Variants of a minibinder against SecB

The target is preprotein translocase subunit SecB from Alphaproteobacteria.

Target sequence: MAKAARPSSKESYNQAVKEAKLLDIRLTESNWEFDLSKLREIDQLQKFTNQSILDAPHFSPENGRLFGKVVCNLLITPNPATDEPDVEAQTETSQAAVDCEATYIVAFDVPKTFTSDEAIKFFESTAKFAVWPYFRSHVANLAAQSRLELPPLPLTTLLQRIRGDTD

Starting binder sequence: SEEAERMVAQIKAAAKNGRFAEATALLKQLDVDDDSYDSLFMAFKKLYKAGKNRKGIEKLLMLVRRKLD

Here is the predicted structure of the unmutated complex.
Amino acid sequence: MAKAARPSSKESYNQAVKEAKLLDIRLTESNWEFDLSKLREIDQLQKFTNQSILDAPHFSPENGRLFGKVVCNLLITPNPATDEPDVEAQTETSQAAVDCEATYIVAFDVPKTFTSDEAIKFFESTAKFAVWPYFRSHVANLAAQSRLELPPLPLTTLLQRIRGDTD
Amino acid sequence: SEEAERMVAQIKAAAKNGRFAEATALLKQLDVDDDSYDSLFMAFKKLYKAGKNRKGIEKLLMLVRRKLD
């Protein structure tokens, strides 16, 4: 006989999320490129950041291990926000001003009672958050070695609308 | 959902073939989770790096950025 009433599926998931542990974040691939000739007017550049999950994460229910990959991107393009007629000619001859892509393996210890769908949902919502500070540091280190003064990346890619640090 | 996945694929195909008015219209209509917009970002960045139609791809990147905001 069960010793306590079992929670609903949603309550079980929410409780299990509180018990999950981050085991590892590991950089596996990195590409960093910049074009110094395009960086003299950084105020007129467009900046894009992104995180994506490459493939479905792997969940091993026999030991509660969940791991997958997060790709983080920074792209800075040389399109100034002006009505100048020559902008297209400049973009035809040049690459991005800055292009950084980094891939991380992320591993969690999660409840063995997760379904595969619950494990995927947890990974998609949690792994990006866990990785983002690592990517911020990675970009800052690379920019420093390139002697490139970039504005700091935001503290999270997920917008926290109740805080003043939004993009 | 299957409908959202179909629209995402249509947007990627339109962008790849330079049909930016179509891609823009579909992307404006799209209302999906962040993971689907992240997939679009990856596809658009790949097209941007390929060097064709960078101005059009940049506008799509700007629109995805607004969807993720």

None of these binders has been made or tested, and every structure and binding effect is a computed prediction.

The first variant changes L to Y at position 68, in binder helix 4. The call is that predicted binding goes up. L68 only grazes target N50, and Y68 has no stable partner in this model. Elsewhere, binder Y37 gains a hydrogen bond to the backbone of target T49, while binder D35 loses both its contact with the like-charged target E124 and its salt bridge to target K128. The benefit may therefore be indirect. Y68 is carried forward.

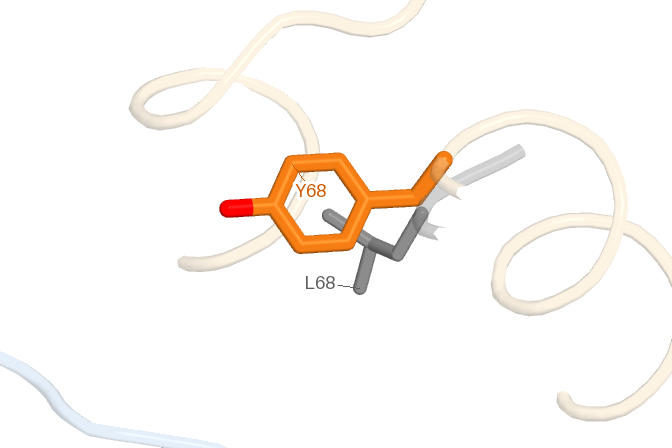
L to Y at position 68, with the old binder laid onto the new pose, the old side chain gray and the new one orange; target residues, blue in close-ups, are too distant to appear here. In every panel, a dashed line is a polar contact in that particular model; the text follows the consensus of the predictions, so the two can differ.

For R to F at position 65, in helix 4, the predicted effect on binding is unfavorable. R65 hydrogen-bonds to target Q46 and the backbone of target K47, and lies against target F48. Phenylalanine keeps only the F48 contact. Its ring cannot donate those hydrogen bonds, which probably explains the loss. R65 stays.

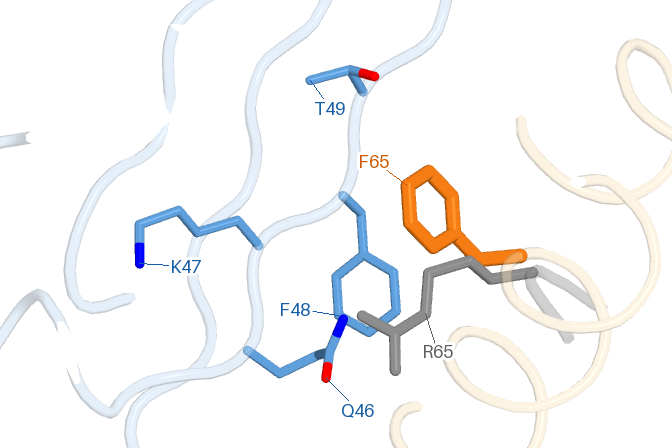
R to F at position 65, with target Q46, K47, F48 and T49.

Versus the best design so far, the variant with D to N at position 69 is predicted to bind about equally well. D69, in the loop at the binder's end, has no lasting target contact, and N69 only brushes target Q160. Binder E58 loses a hydrogen bond to target N79 at no evident cost. The substitution is not kept.

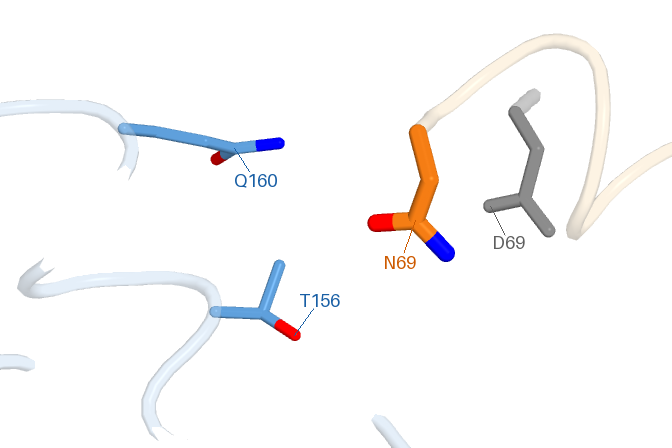
D to N at position 69, with target T156 and Q160.

Changing M to Q at position 42 in helix 3, together with R to L at position 54 in helix 4, is predicted to give a poorer binder. Q42 replaces faint contacts with a hydrogen bond to target N50. L54 still touches target S94 but loses the arginine's contact with Q95 and its hydrogen bonds to the T93 and S94 backbone. The binder also shifts on the target, rearranging contacts along helix 3. A looser hold on the target loop is a plausible cause, although the two substitutions cannot be separated. Neither is kept.

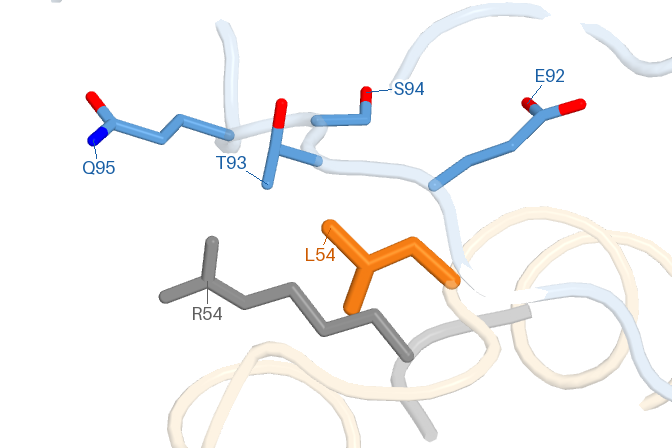
R to L at position 54, with target E92, T93, S94 and Q95.

The modelled consequence of K to R at position 49, in helix 3, is weakened binding. K49 rests against target D99 and forms a salt bridge with it. Arginine bridges to both D99 and target E101 but gives up the close packing, and binder E58 loses its hydrogen bond to target N79. The broader arginine tip may fit less well despite the added charge pairing. K49 stays.

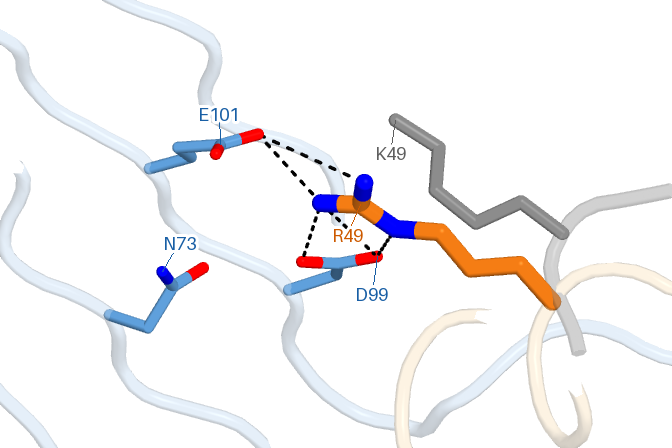
K to R at position 49, with target N73, D99 and E101.

For E to V at position 58, in helix 4, the computed call is that binding goes up. E58 lies against target F48, T77 and N79 and hydrogen-bonds to the latter two. Valine gives up those bonds and nestles among target Q46, F48, T77 and P80. Binder K59 and M62 also reach P80, while binder Y48 and R54 lose contact with target L75 and Q95, respectively. A patch bounded by phenylalanine and proline probably suits a compact nonpolar group better than a carboxylate, which is costly to strip of water. V58 is carried forward.

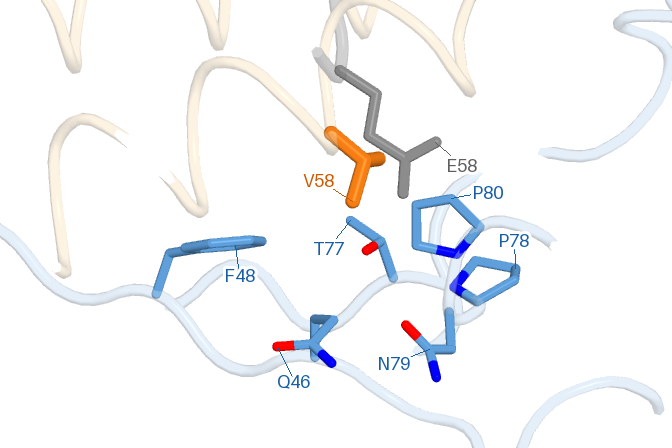
E to V at position 58, with target Q46, F48, T77, N79 and P80.

K to Y at position 59, also in helix 4, has an unfavorable predicted effect on binding. The lysine touches target P80, whereas the tyrosine lies farther along that loop, on D83, E84 and P85. Binder F20, Y48 and R54 gain contacts too, so added contact alone does not ensure an improvement. The ring may be a poor match for this acidic stretch, but the contacts do not settle the cause. K59 stays.

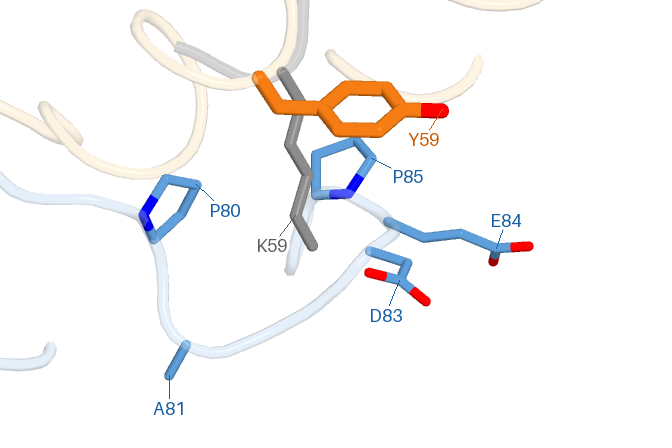
K to Y at position 59, with target P80, D83, E84 and P85.

Compared with the best design so far, the variant with F to E at position 41 is expected to be a far weaker binder. F41, in helix 3, sits against target F48, T49, N50 and N73. With glutamate there, the binder cannot be placed reliably, so no new contacts can be assigned. The likely problem is that a charge replaces a ring covering the target's strands. F41 stays.

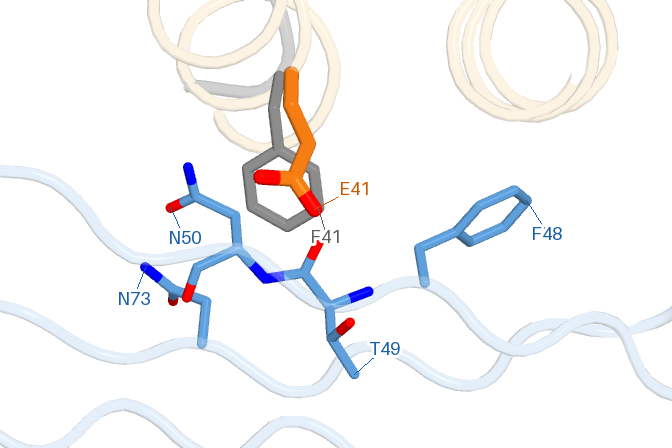
F to E at position 41, with the variant laid onto the earlier design's pose beside target F48, T49, N50 and N73.

Y to F at position 48, in helix 3, is predicted to leave binding essentially unchanged. Binder Y48 contacts target T77 and A96. Phenylalanine keeps both and adds target L75 and Q95, while binder K45 gains a salt bridge to target E101. The ring seems to do the work, with little need for the hydroxyl. Y48 is retained.

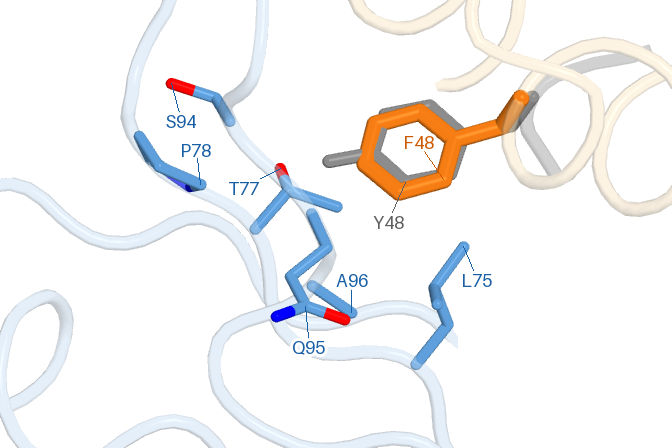
Y to F at binder position 48, with target L75, T77, Q95 and A96.

The predicted consequence of M to K at position 62, in helix 4, is weaker binding. M62 fits against target Q46, F48 and P80. Lysine keeps the first two and hydrogen-bonds to target N79, but loses P80. New contacts from binder Y48 to target L75 and binder Y68 to target R161 do not make up the difference. As at position 58, this patch appears to prefer a nonpolar side chain. M62 stays.

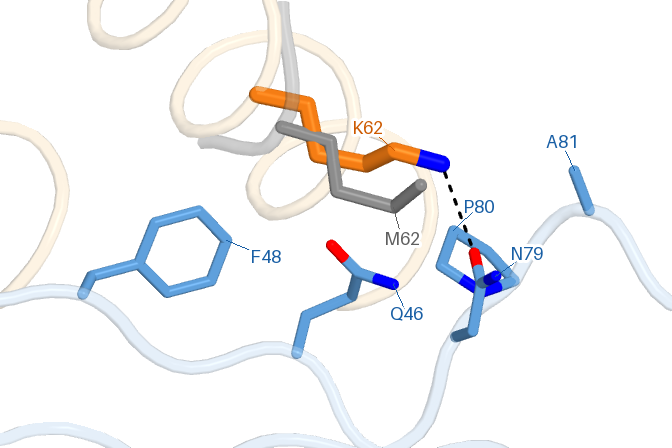
M to K at position 62, with target Q46, F48, N79 and P80.

For D to S at position 38 in helix 3, combined with R to Q at position 54, the call is a rise in predicted binding. S38 keeps the hydrogen bond to target N50, loses the salt bridge to target K128 and adds a hydrogen bond to the backbone of target Q51. Q54 preserves the bond to the backbone of target S94 and leans on S94 in place of E92. Binder K45 gains a salt bridge to target E101, and binder F41 loses touch with target T49. Neutral side chains that bond to exposed backbone seem to suit these sites, though neither substitution can be credited alone. Both are carried forward.

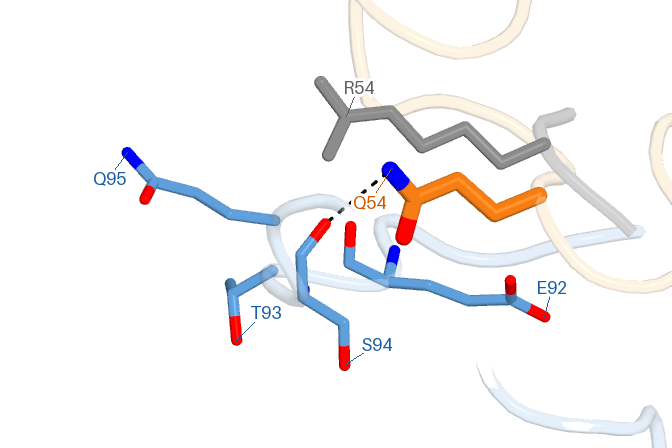
R to Q at position 54, with target E92, T93, S94 and Q95.

The computed effect of Y to R at position 48 is unfavorable for binding. Arginine keeps the contact with target A96, trades T77 for L75, and adds a hydrogen bond to the target's S94 backbone and a salt bridge to its D99. Nearby, binder K45 still touches target N73 but no longer hydrogen-bonds to it. Since phenylalanine is tolerated here, an aromatic ring against T77 may be worth more than the new polar links. Y48 stays.

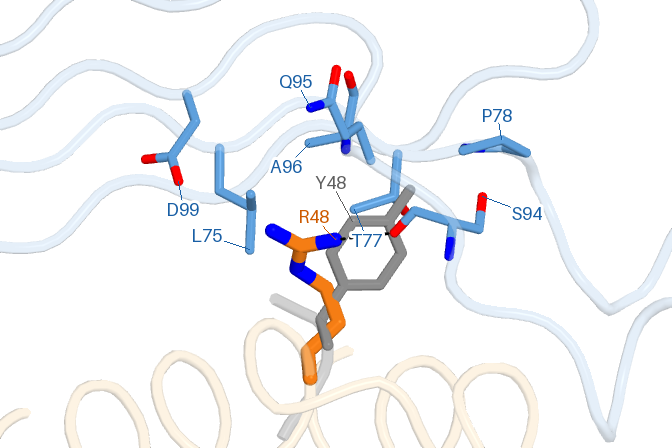
Y to R at binder position 48, with target L75, T77, S94, A96 and D99.

Versus the best design so far, the variant with Y to L at position 37 and K to Q at position 45, both in helix 3, is modelled as the weaker binder. Y37 hydrogen-bonds to the backbone of target T49 and rests on target N50, while leucine makes no persistent contact. Q45 hydrogen-bonds to target N73, as lysine does, but replaces the salt bridges to target D99 and E101 with a hydrogen bond to D99. Either loss could be responsible, and neither substitution is kept.

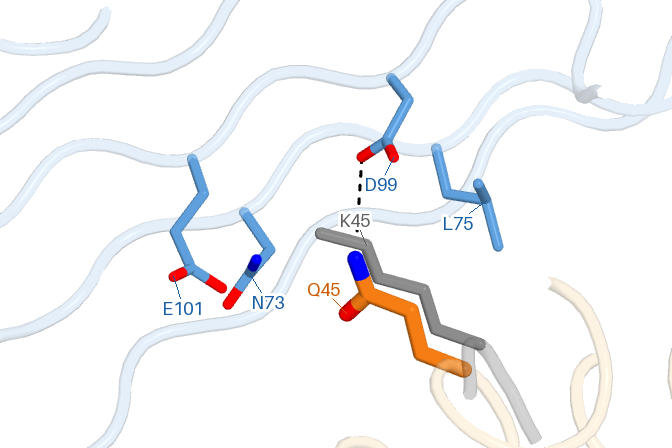
K to Q at position 45, with target N73, L75, D99 and E101.

The expected consequence of R to D at position 65 is weakened binding. The short aspartate barely reaches target T49 and loses the arginine's links to target Q46, K47 and F48. Binder F41 also comes off F48, and binder S38 moves a hydrogen bond from target N50 to S52. Together with the phenylalanine variant, this suggests that position 65 needs both reach and hydrogen-bond donors. R65 stays.

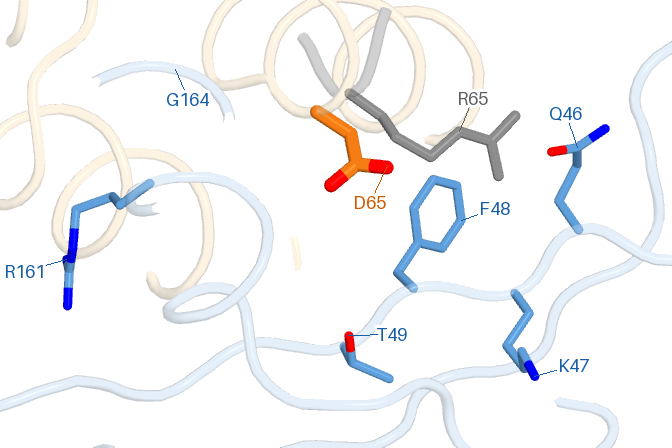
R to D at position 65, with target Q46, K47, F48, T49 and R161.

For K to S at position 59, the call is that predicted binding is flat. Serine touches target P85 in place of P80, and binder T24 also meets P85. Neither the lysine's charge nor its P80 contact seems essential, so the earlier loss with tyrosine may reflect that ring's bulk. K59 is retained.

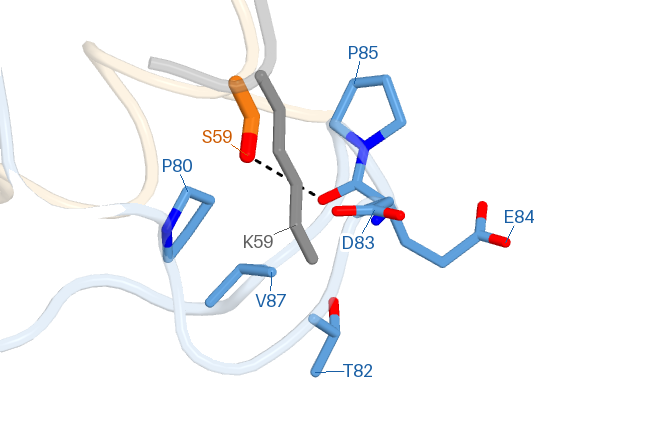
K to S at position 59, with target P80, D83, E84 and P85.

Y to F at position 68 has no appreciable predicted effect on binding. In the best design so far, Y68 lies against target R161, whereas phenylalanine finds no steady partner. That contact apparently contributes little, which fits an indirect benefit from replacing the original leucine. Y68 is retained.

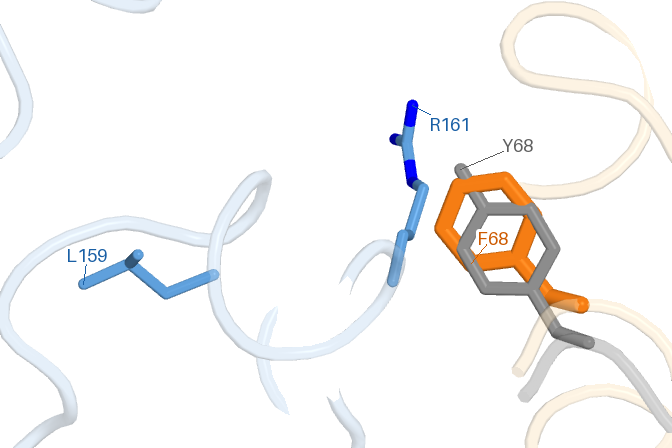
Y to F at position 68, with target L159 and R161.

Compared with the best design so far, the variant with K to H at position 55, in helix 4, is expected to be about as good a binder. Both side chains rest against target P80, a contact that does not seem to depend on the lysine's charge. K55 is retained.

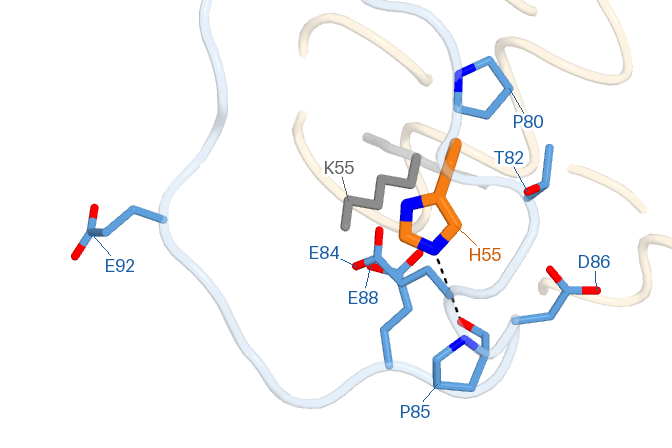
K to H at position 55, with target P80, T82, E84, P85 and D86.

F to H at position 41 is predicted to give a far poorer binder. Histidine keeps contact with target F48 and N50 and picks up T49, but loses N73. That modest rearrangement hardly explains so large a drop. Taken with the glutamate result, it suggests that the site needs a nonpolar side chain and that a polar ring is not enough. F41 stays.

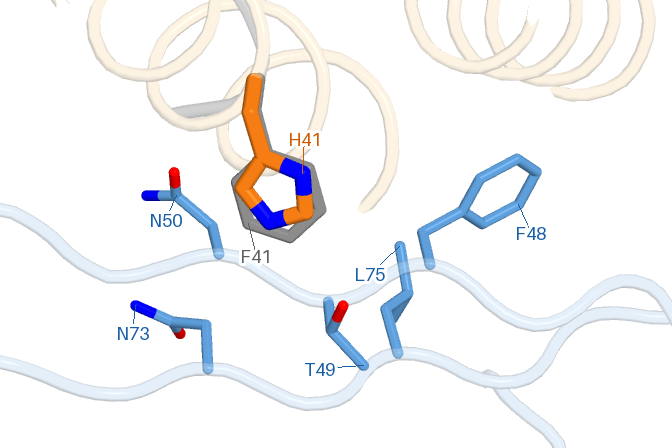
F to H at position 41, with target F48, T49, N50, N73 and L75.

The best design overall carries D to S at position 38, R to Q at position 54, E to V at position 58 and L to Y at position 68. It is predicted to bind far better than the start, and its interface is modelled with confidence.

Final binder sequence: SEEAERMVAQIKAAAKNGRFAEATALLKQLDVDDDSYSSLFMAFKKLYKAGKNQKGIVKLLMLVRRKYD

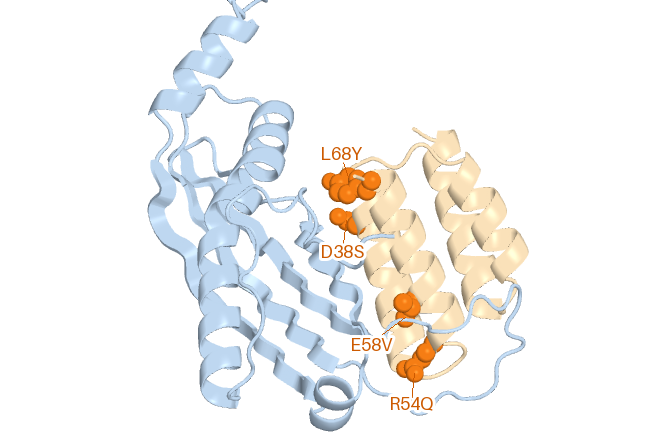
The whole final complex, with the target pale blue, the binder pale orange and the side chains that differ from the start as orange spheres.

The predictions favor a binder whose helices 3 and 4 surround target F48 with nonpolar side chains. Binder F41 is the most sensitive position tried. Binder V58, L61 and M62 complete the cluster, with V58 and M62 extending it to target P80. Binder position 48 does best with an aromatic ring, Y or F, against target T77 and A96.

Around that core, the models favor well-placed polar groups: binder R65 for target Q46 and the K47 backbone, and binder K49 for target D99. Binder Y37 bonds to the target's T49 backbone and binder K45 pairs with target D99 and E101, though their value is seen only jointly. The same holds for binder S38 and Q54, which bond to the target backbone at Q51 and S94. There is some freedom at binder positions 55 (K or H), 59 (K or S), 68 (Y or F) and 69 (D or N).

The predictions argue against polar or charged residues at binder position 41, glutamate at 58, lysine at 62, arginine at 48 or 49, a bulky ring at 59 and the loss of hydrogen-bond donors at 65. They also caution against adding a salt bridge at the expense of existing packing.